# Side-chain edits in a minibinder for a Streptomyces I36 protein

The target is a peptidase inhibitor family I36 protein from Streptomyces.

Target sequence: MKDKMIISKRAVQTAVAVACAVFGLAGPASASTAGANACTSGNSCASISGLTGHAAANNNGADCAYKNLCLYTGTNYTGTRYDLYSCKTYYLLKWYGNGSYVNNETANAVANYYDENGGYLHSDVPGMKSGQMDYSPVWSVRNC

Starting minibinder sequence: MSFDEQLEEFDDYVIKMFFKFEDGTATEEEKKEFVERYQKFMKKLKKEVKKDGEYEAIYERKTRDFKVLLRVMEENQ

Every structure here is a model, and every statement about binding is a computed prediction rather than a measurement.

## Around the target's Asn37 and Lys94

The first variant carries p.Asp11Asn. In the starting design, which serves as the baseline, Asp11 on the binder's helix 1 lies against the target's Cys39 and Lys94 and forms a salt bridge with that lysine. Predicted affinity falls sharply, and the variant has no reliable modelled pose. Asparagine is nearly the same size and shape as aspartate but is neutral, so the likely cause is the loss of the negative charge that pairs with Lys94.

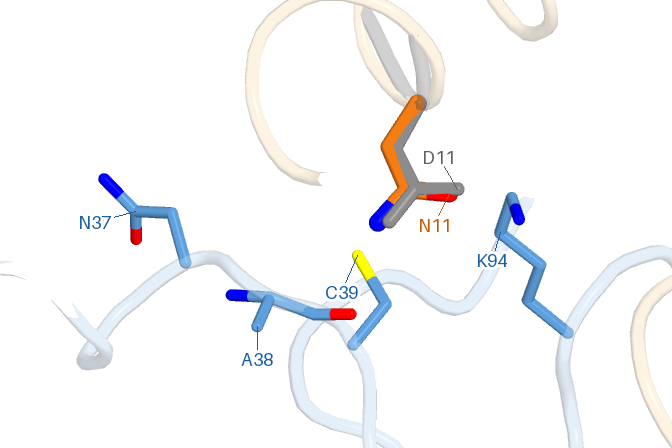
The p.Asp11Asn edit, laid onto the baseline pose near the target's Asn37, Cys39 and Lys94, with the old side chain in gray, the new one in orange and target residues in blue. In every panel, a dashed line is a polar contact in that particular model; only those that persist from model to model count as bonds in the text.

The edit p.Glu8Ser lies one turn earlier on the same helix, where Glu8 only grazes the target's Ala34 and Asn37. The calculation is essentially indifferent, and the baseline keeps its glutamate. Ser8 settles against Asn37 with no evident benefit. Unlike Asp11, this acidic residue has no salt bridge to the target to lose, which probably explains the tolerance.

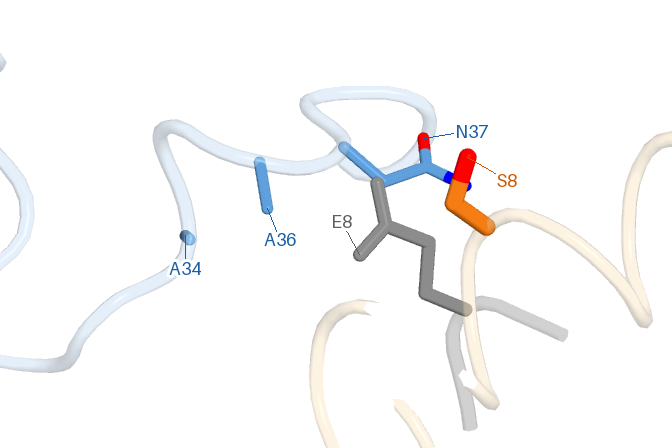
The p.Glu8Ser edit beside the target's Ala34, Ala36 and Asn37.

On the binder's helix 3, p.Lys62Val replaces a lysine that sits close to the like charge of the target's Lys94. This variant is strongly disfavored by the calculation and cannot be placed on the target with confidence. Removing a repulsion might seem helpful, and the contacts do not explain the result. One possibility is that valine, which branches at its β-carbon, suits the helix less well than lysine does.

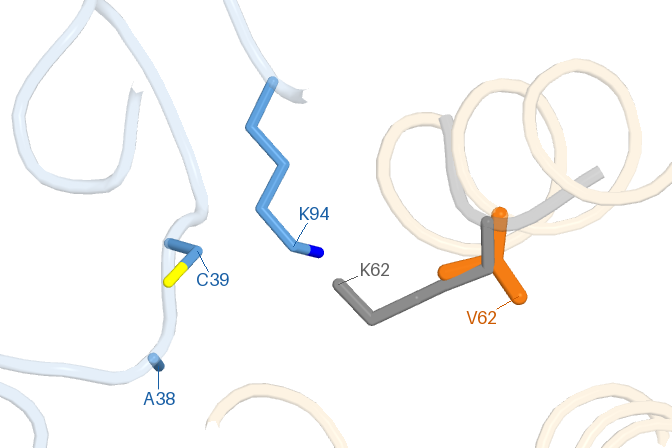
The p.Lys62Val edit, laid onto the baseline pose near the target's Ala38, Cys39 and Lys94.

## Along the target's Leu93 and Trp139

Val68, also on helix 3, rests against the target's Leu93 and Trp139, and p.Val68Glu makes it longer and acidic. Predicted affinity drops steeply, again without a dependable pose. A carboxylate pressed against leucine and tryptophan would have to shed water without a compensating charge. The target's Glu116 is also nearby, so this spot probably calls for a nonpolar side chain.

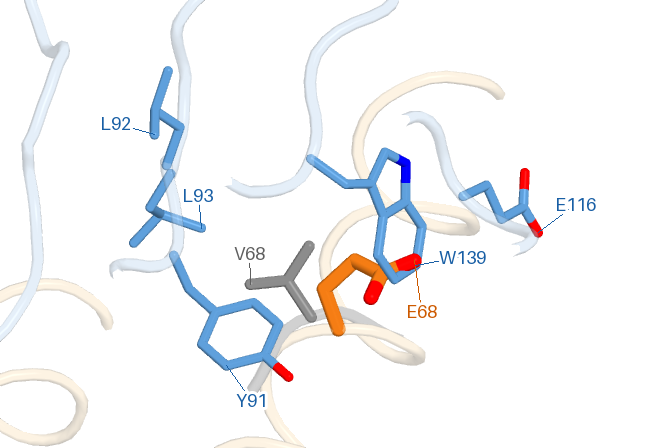
The p.Val68Glu edit, laid onto the baseline pose among the target's Tyr91, Leu93, Glu116 and Trp139.

Back on helix 1, p.Ile15Val removes a single carbon from a side chain that leans on the target's Lys94. The calculation disfavors the edit. Val15 makes only glancing contact with Leu93 and Lys94, and the binder shifts. Its Phe19 gains contact with the target's Gly50, but Asp11 loses its packing against Cys39, Asp65 against Lys94, and Arg71 against Trp139. The reach of isoleucine seems to help seat both helices, so a small loss of volume is felt across the interface.

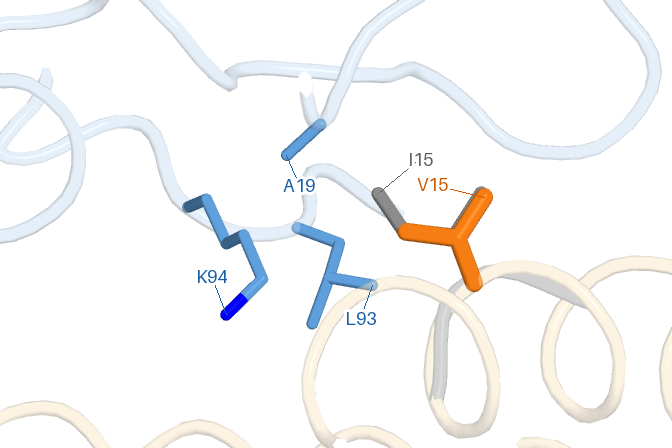
The p.Ile15Val edit near the target's Leu93 and Lys94, with the baseline binder laid onto the new pose.

With p.Arg64Lys, one basic residue replaces another on helix 3. Arg64 hydrogen-bonds to the backbone of the target's Ser136 and Val138 and lies against Trp139. Predicted affinity falls. Lys64 keeps those same partners, and the binder's Lys62 even gains a hydrogen bond to the backbone of the target's Cys39, while Asp65 no longer packs against Lys94, nor Arg71 against Trp139. The contacts at position 64 do not account for the decline. Arginine's flat guanidinium group may hold this loop in a geometry that lysine's compact amine cannot quite reproduce.

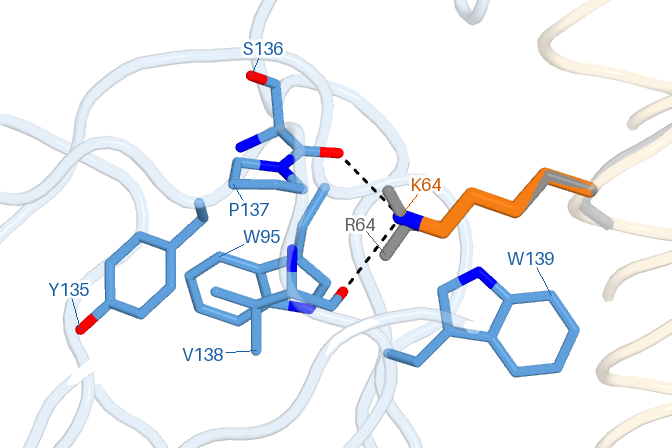
The p.Arg64Lys edit beside the target's Ser136, Val138 and Trp139, with the baseline binder laid onto the new pose.

## Helix 2 and the edge at the target's Tyr91

The edit p.Val35Leu is on the binder's helix 2, where Val35 has no lasting contact with the target. This variant is favored by the calculation and becomes the baseline. Leu35 makes no lasting contact either, although the pose shifts, so any benefit is presumably indirect. Leucine generally suits a helix better than valine and may adjust how the binder's helices fit together.

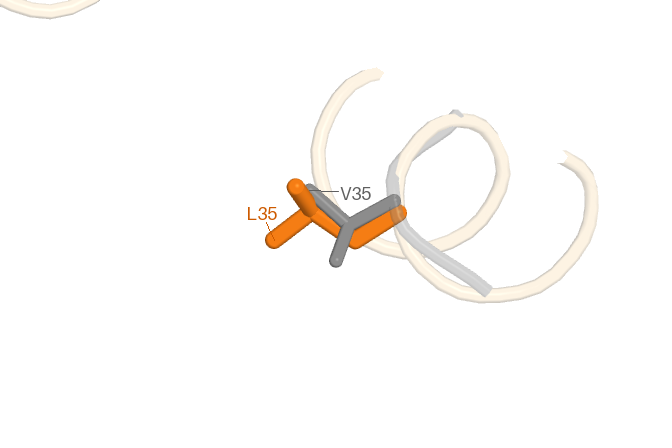
The p.Val35Leu edit, with the previous baseline laid onto the new pose and no target residue close enough to be drawn.

Near the end of helix 3, Glu75 both touches and hydrogen-bonds to the target's Tyr91, and p.Glu75Met swaps it for a nonpolar chain of similar length. Predicted affinity holds about level, so Glu75 stays. In a shifted pose, Met75 still lies against the tyrosine but lacks the hydrogen bond. That bond may be worth little at an edge where water can compete for it, or methionine's packing may make up the difference.

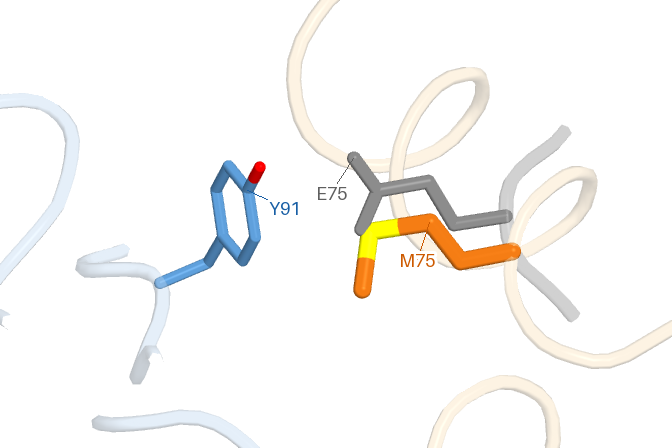
The p.Glu75Met edit next to the target's Tyr91.

## The target's loop from Ser47 to Leu51

In the current baseline, Phe19 on helix 1 lightly brushes the target's Ser47, Ile48, Gly50 and Leu51. The edit p.Phe19Glu puts an acid in its place, and the calculation disfavors it heavily. Glu19 finds no stable partner on the target, the pose moves, and the binder's Arg71 loses a hydrogen bond to the backbone of the target's Glu116. Even a loosely touching ring may be useful, by covering this uncharged loop or by supporting the binder's own fold.

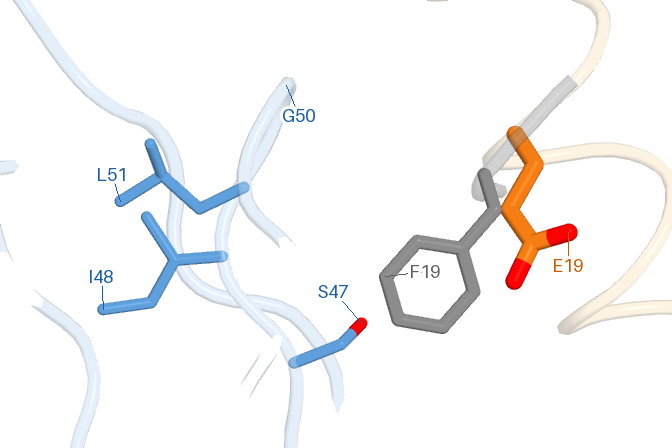
The p.Phe19Glu edit near the target's Ser47, Ile48, Gly50 and Leu51.

One turn along, p.Glu22Asn shortens and neutralizes a residue that contacts the target's Ser49 and, in this baseline, forms a salt bridge with Lys88. Predicted affinity rises, and Asn22 joins Leu35 in the baseline. The pose shifts, and the asparagine keeps the Ser49 contact while the salt bridge disappears. A short, neutral amide may be easier to accommodate against this loop than a carboxylate. The contrast with Asp11 suggests that salt bridges differ greatly in value and need to be judged individually.

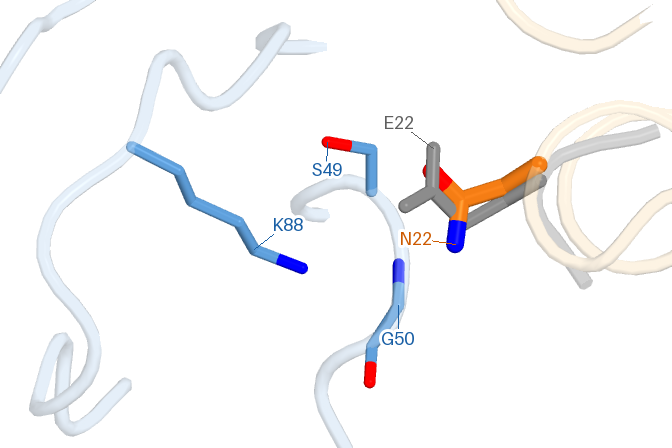
The p.Glu22Asn edit near the target's Ser49, Gly50 and Lys88.

The edit p.Phe19Lys places a positive charge at position 19, whose ring now rests on the target's Gly50 and Leu51. The variant is disfavored by the calculation. The binder shifts, and Lys19, like Glu19 before it, holds no consistent contact with the target. Since charges of both signs lower predicted affinity, the likelier explanation is the loss of the large hydrophobic ring.

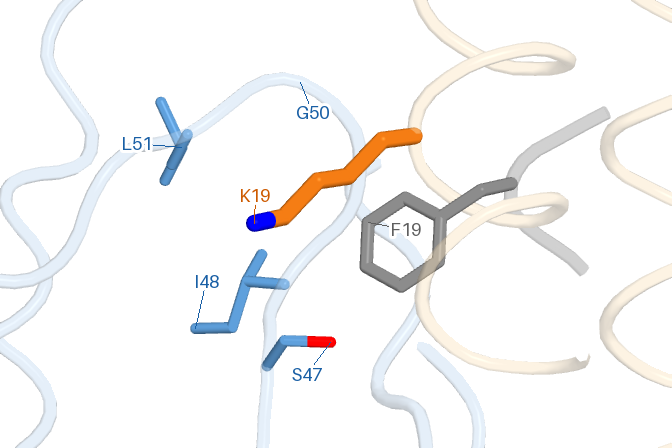
The p.Phe19Lys edit near the target's Ser47, Ile48, Gly50 and Leu51.

## Helices 1 and 3 across the target's loops and strands

The next variant combines p.Phe18Tyr and p.Arg61Asp. Phe18 on helix 1 nestles among the target's Ser47, Ile48, Ser49, Tyr91 and Leu93, while Arg61 on helix 3 hydrogen-bonds to the backbone of Thr40 and lies against Tyr96. Predicted affinity falls a long way.

In the shifted pose, Tyr18 keeps most of the packing and hydrogen-bonds to the backbone of the target's Ser47, Ser49 and Tyr91, and the binder's Asn22 gains a hydrogen bond to Ser49. Asp61 still touches Tyr96 but loses the bond to Thr40, and Arg71 loses contact with Trp139. Reversing the charge at position 61 could be costly, as could burying a hydroxyl at position 18, but the two effects cannot be separated. Added hydrogen bonds alone do not ensure a better prediction.

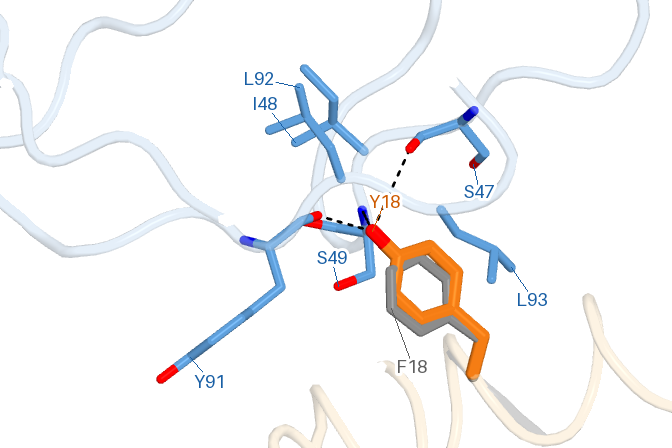
The p.Phe18Tyr edit among the target's Ser47, Ile48, Ser49, Tyr91 and Leu93.

Another pair joins p.Asn22Gln with p.Arg64His. Asn22 touches the target's Ser49, and Arg64 reaches Trp139 and the backbone of Ser136 and Val138. The calculation strongly disfavors the combination and yields no trustworthy pose. Histidine is shorter than arginine and mostly neutral, so it may fail to hold that backbone, in keeping with the sensitivity seen for Lys64. Glutamine, however, restores the length of the earlier Glu22, and either edit or both could be responsible.

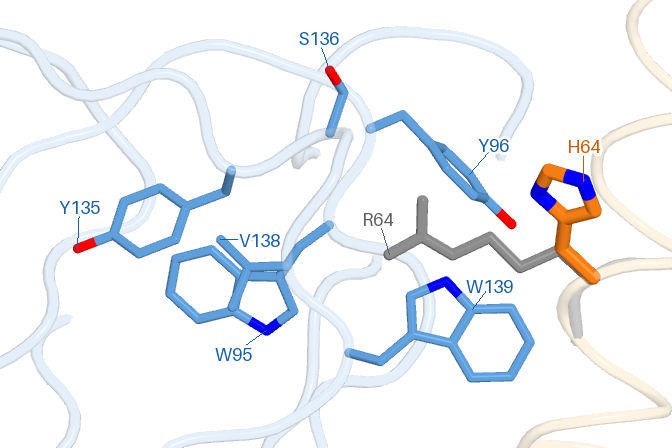
The p.Arg64His edit, laid onto the baseline pose near the target's Trp95, Ser136, Val138 and Trp139.

Made alone, p.Phe18Asn puts a small amide where the ring meets the target's Ser47, Ile48, Ser49, Tyr91 and Leu93. There is a large fall in predicted affinity, and the model no longer settles on a convincing pose. Asparagine probably leaves much of this space unfilled and offers little nonpolar surface to Ile48 and Leu93. With no accompanying edit, this variant is the clearest evidence that position 18 matters.

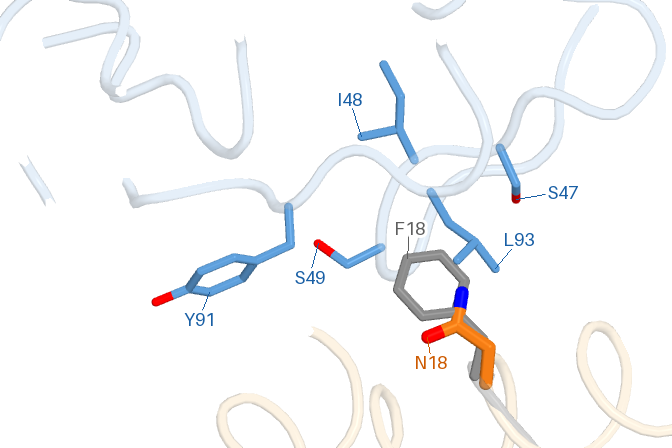
The p.Phe18Asn edit, laid onto the baseline pose among the target's Ser47, Ile48, Ser49, Tyr91 and Leu93.

The edits p.Asp4Ser and p.Phe18Trp come together in the following variant. Asp4, near the start of helix 1, has no persistent contact with the target, whereas Phe18 occupies the site between the Ser47 loop and Leu93. The calculation favors the pair, and both edits enter the baseline.

Ser4 just grazes the target's Gly35. Trp18 lies against Ser47, Ile48, Ser49 and Leu93 and hydrogen-bonds to Ser47, though it lacks the Tyr91 contact. As the pose shifts, the binder's Asn22 meets the target's Gly50 and hydrogen-bonds to its backbone. Phe19 lets go of Gly50 and Leu51, and Asp11 loses its packing against Lys94 but keeps the salt bridge. An indole offers both a broad nonpolar face and a hydrogen-bond donor, which plausibly suits this mixed site, but neither edit is tested alone and the gain belongs to the pair.

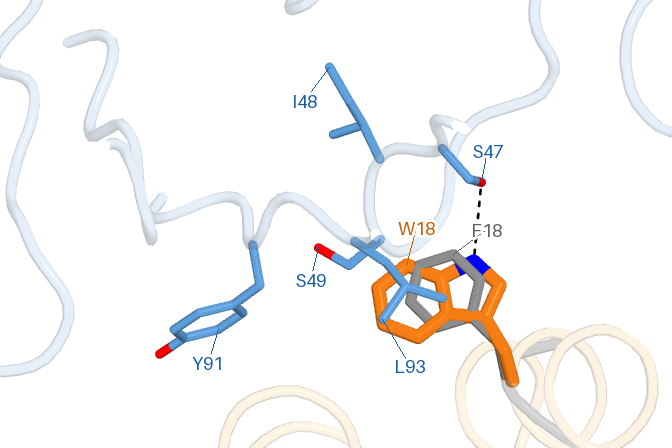
The p.Phe18Trp edit among the target's Ser47, Ile48, Ser49, Tyr91 and Leu93, with the previous baseline laid onto the new pose.

On helix 3, p.Arg71Ile and p.Val72Ile alter adjacent residues. Arg71 lies against the target's Tyr91 and Trp139, and Val72 touches Tyr91. Predicted affinity declines, leaving the baseline unchanged. Ile71 retains both aromatic partners, Ile72 additionally reaches the target's Ser49, and the binder's Arg64 gains a salt bridge with Glu116. In the shifted pose, however, Asn22 stops packing against Gly50, and Glu75 loses both its packing and its hydrogen bond with Tyr91. Adjacent isoleucines may seat the end of the helix less well, or the aromatic rings may prefer arginine's positive charge; the variant cannot distinguish these explanations.

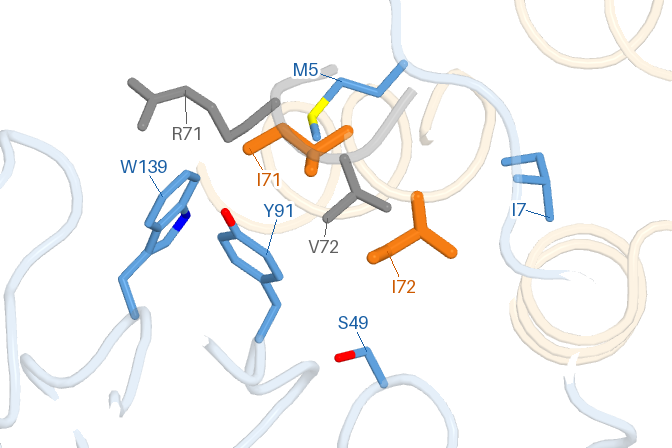
The p.Arg71Ile and p.Val72Ile edits near the target's Ser49, Tyr91 and Trp139.

## The interface as a whole

The best design overall carries p.Asp4Ser, p.Phe18Trp, p.Glu22Asn and p.Val35Leu. Its predicted affinity is far above that of the starting design, and its interface is modelled with confidence.

Final sequence: MSFSEQLEEFDDYVIKMWFKFNDGTATEEEKKEFLERYQKFMKKLKKEVKKDGEYEAIYERKTRDFKVLLRVMEENQ

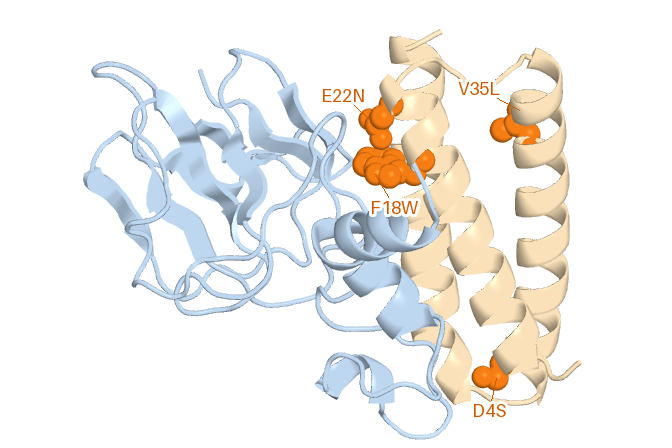
The whole final complex, with the target in pale blue, the binder in pale orange and the side chains that differ from the start as orange spheres.

The predictions favor a binder whose helices 1 and 3 meet the target around Leu93 and Lys94. The target's Lys94 takes salt bridges from the binder's Asp11 and Asp65, with Ile15 alongside. Of those acids only Asp11 is tested, and its charge appears essential. Along the target's Ser47 loop, the preference is for a large aromatic residue at binder position 18, with tryptophan in the best design, a hydrophobic ring at 19 and a short neutral amide at 22.

On helix 3, the calculations favor nonpolar Val68 by the target's Trp139 and arginine at 64 by the Ser136 backbone. Lys62 is preferred to valine despite its like-charged neighbor. Arg61, Arg71 and Val72 are also worth retaining, though the evidence comes only from paired edits. Positions 8 and 75 tolerate the substitutions tried, and leucine at 35 appears to help from outside the interface.

The changes to avoid, according to these predictions, are neutralizing Asp11, shrinking Ile15 or the ring at 18, placing a charge at 19 or an acid at 68, and assuming that lysine can stand in for Arg64.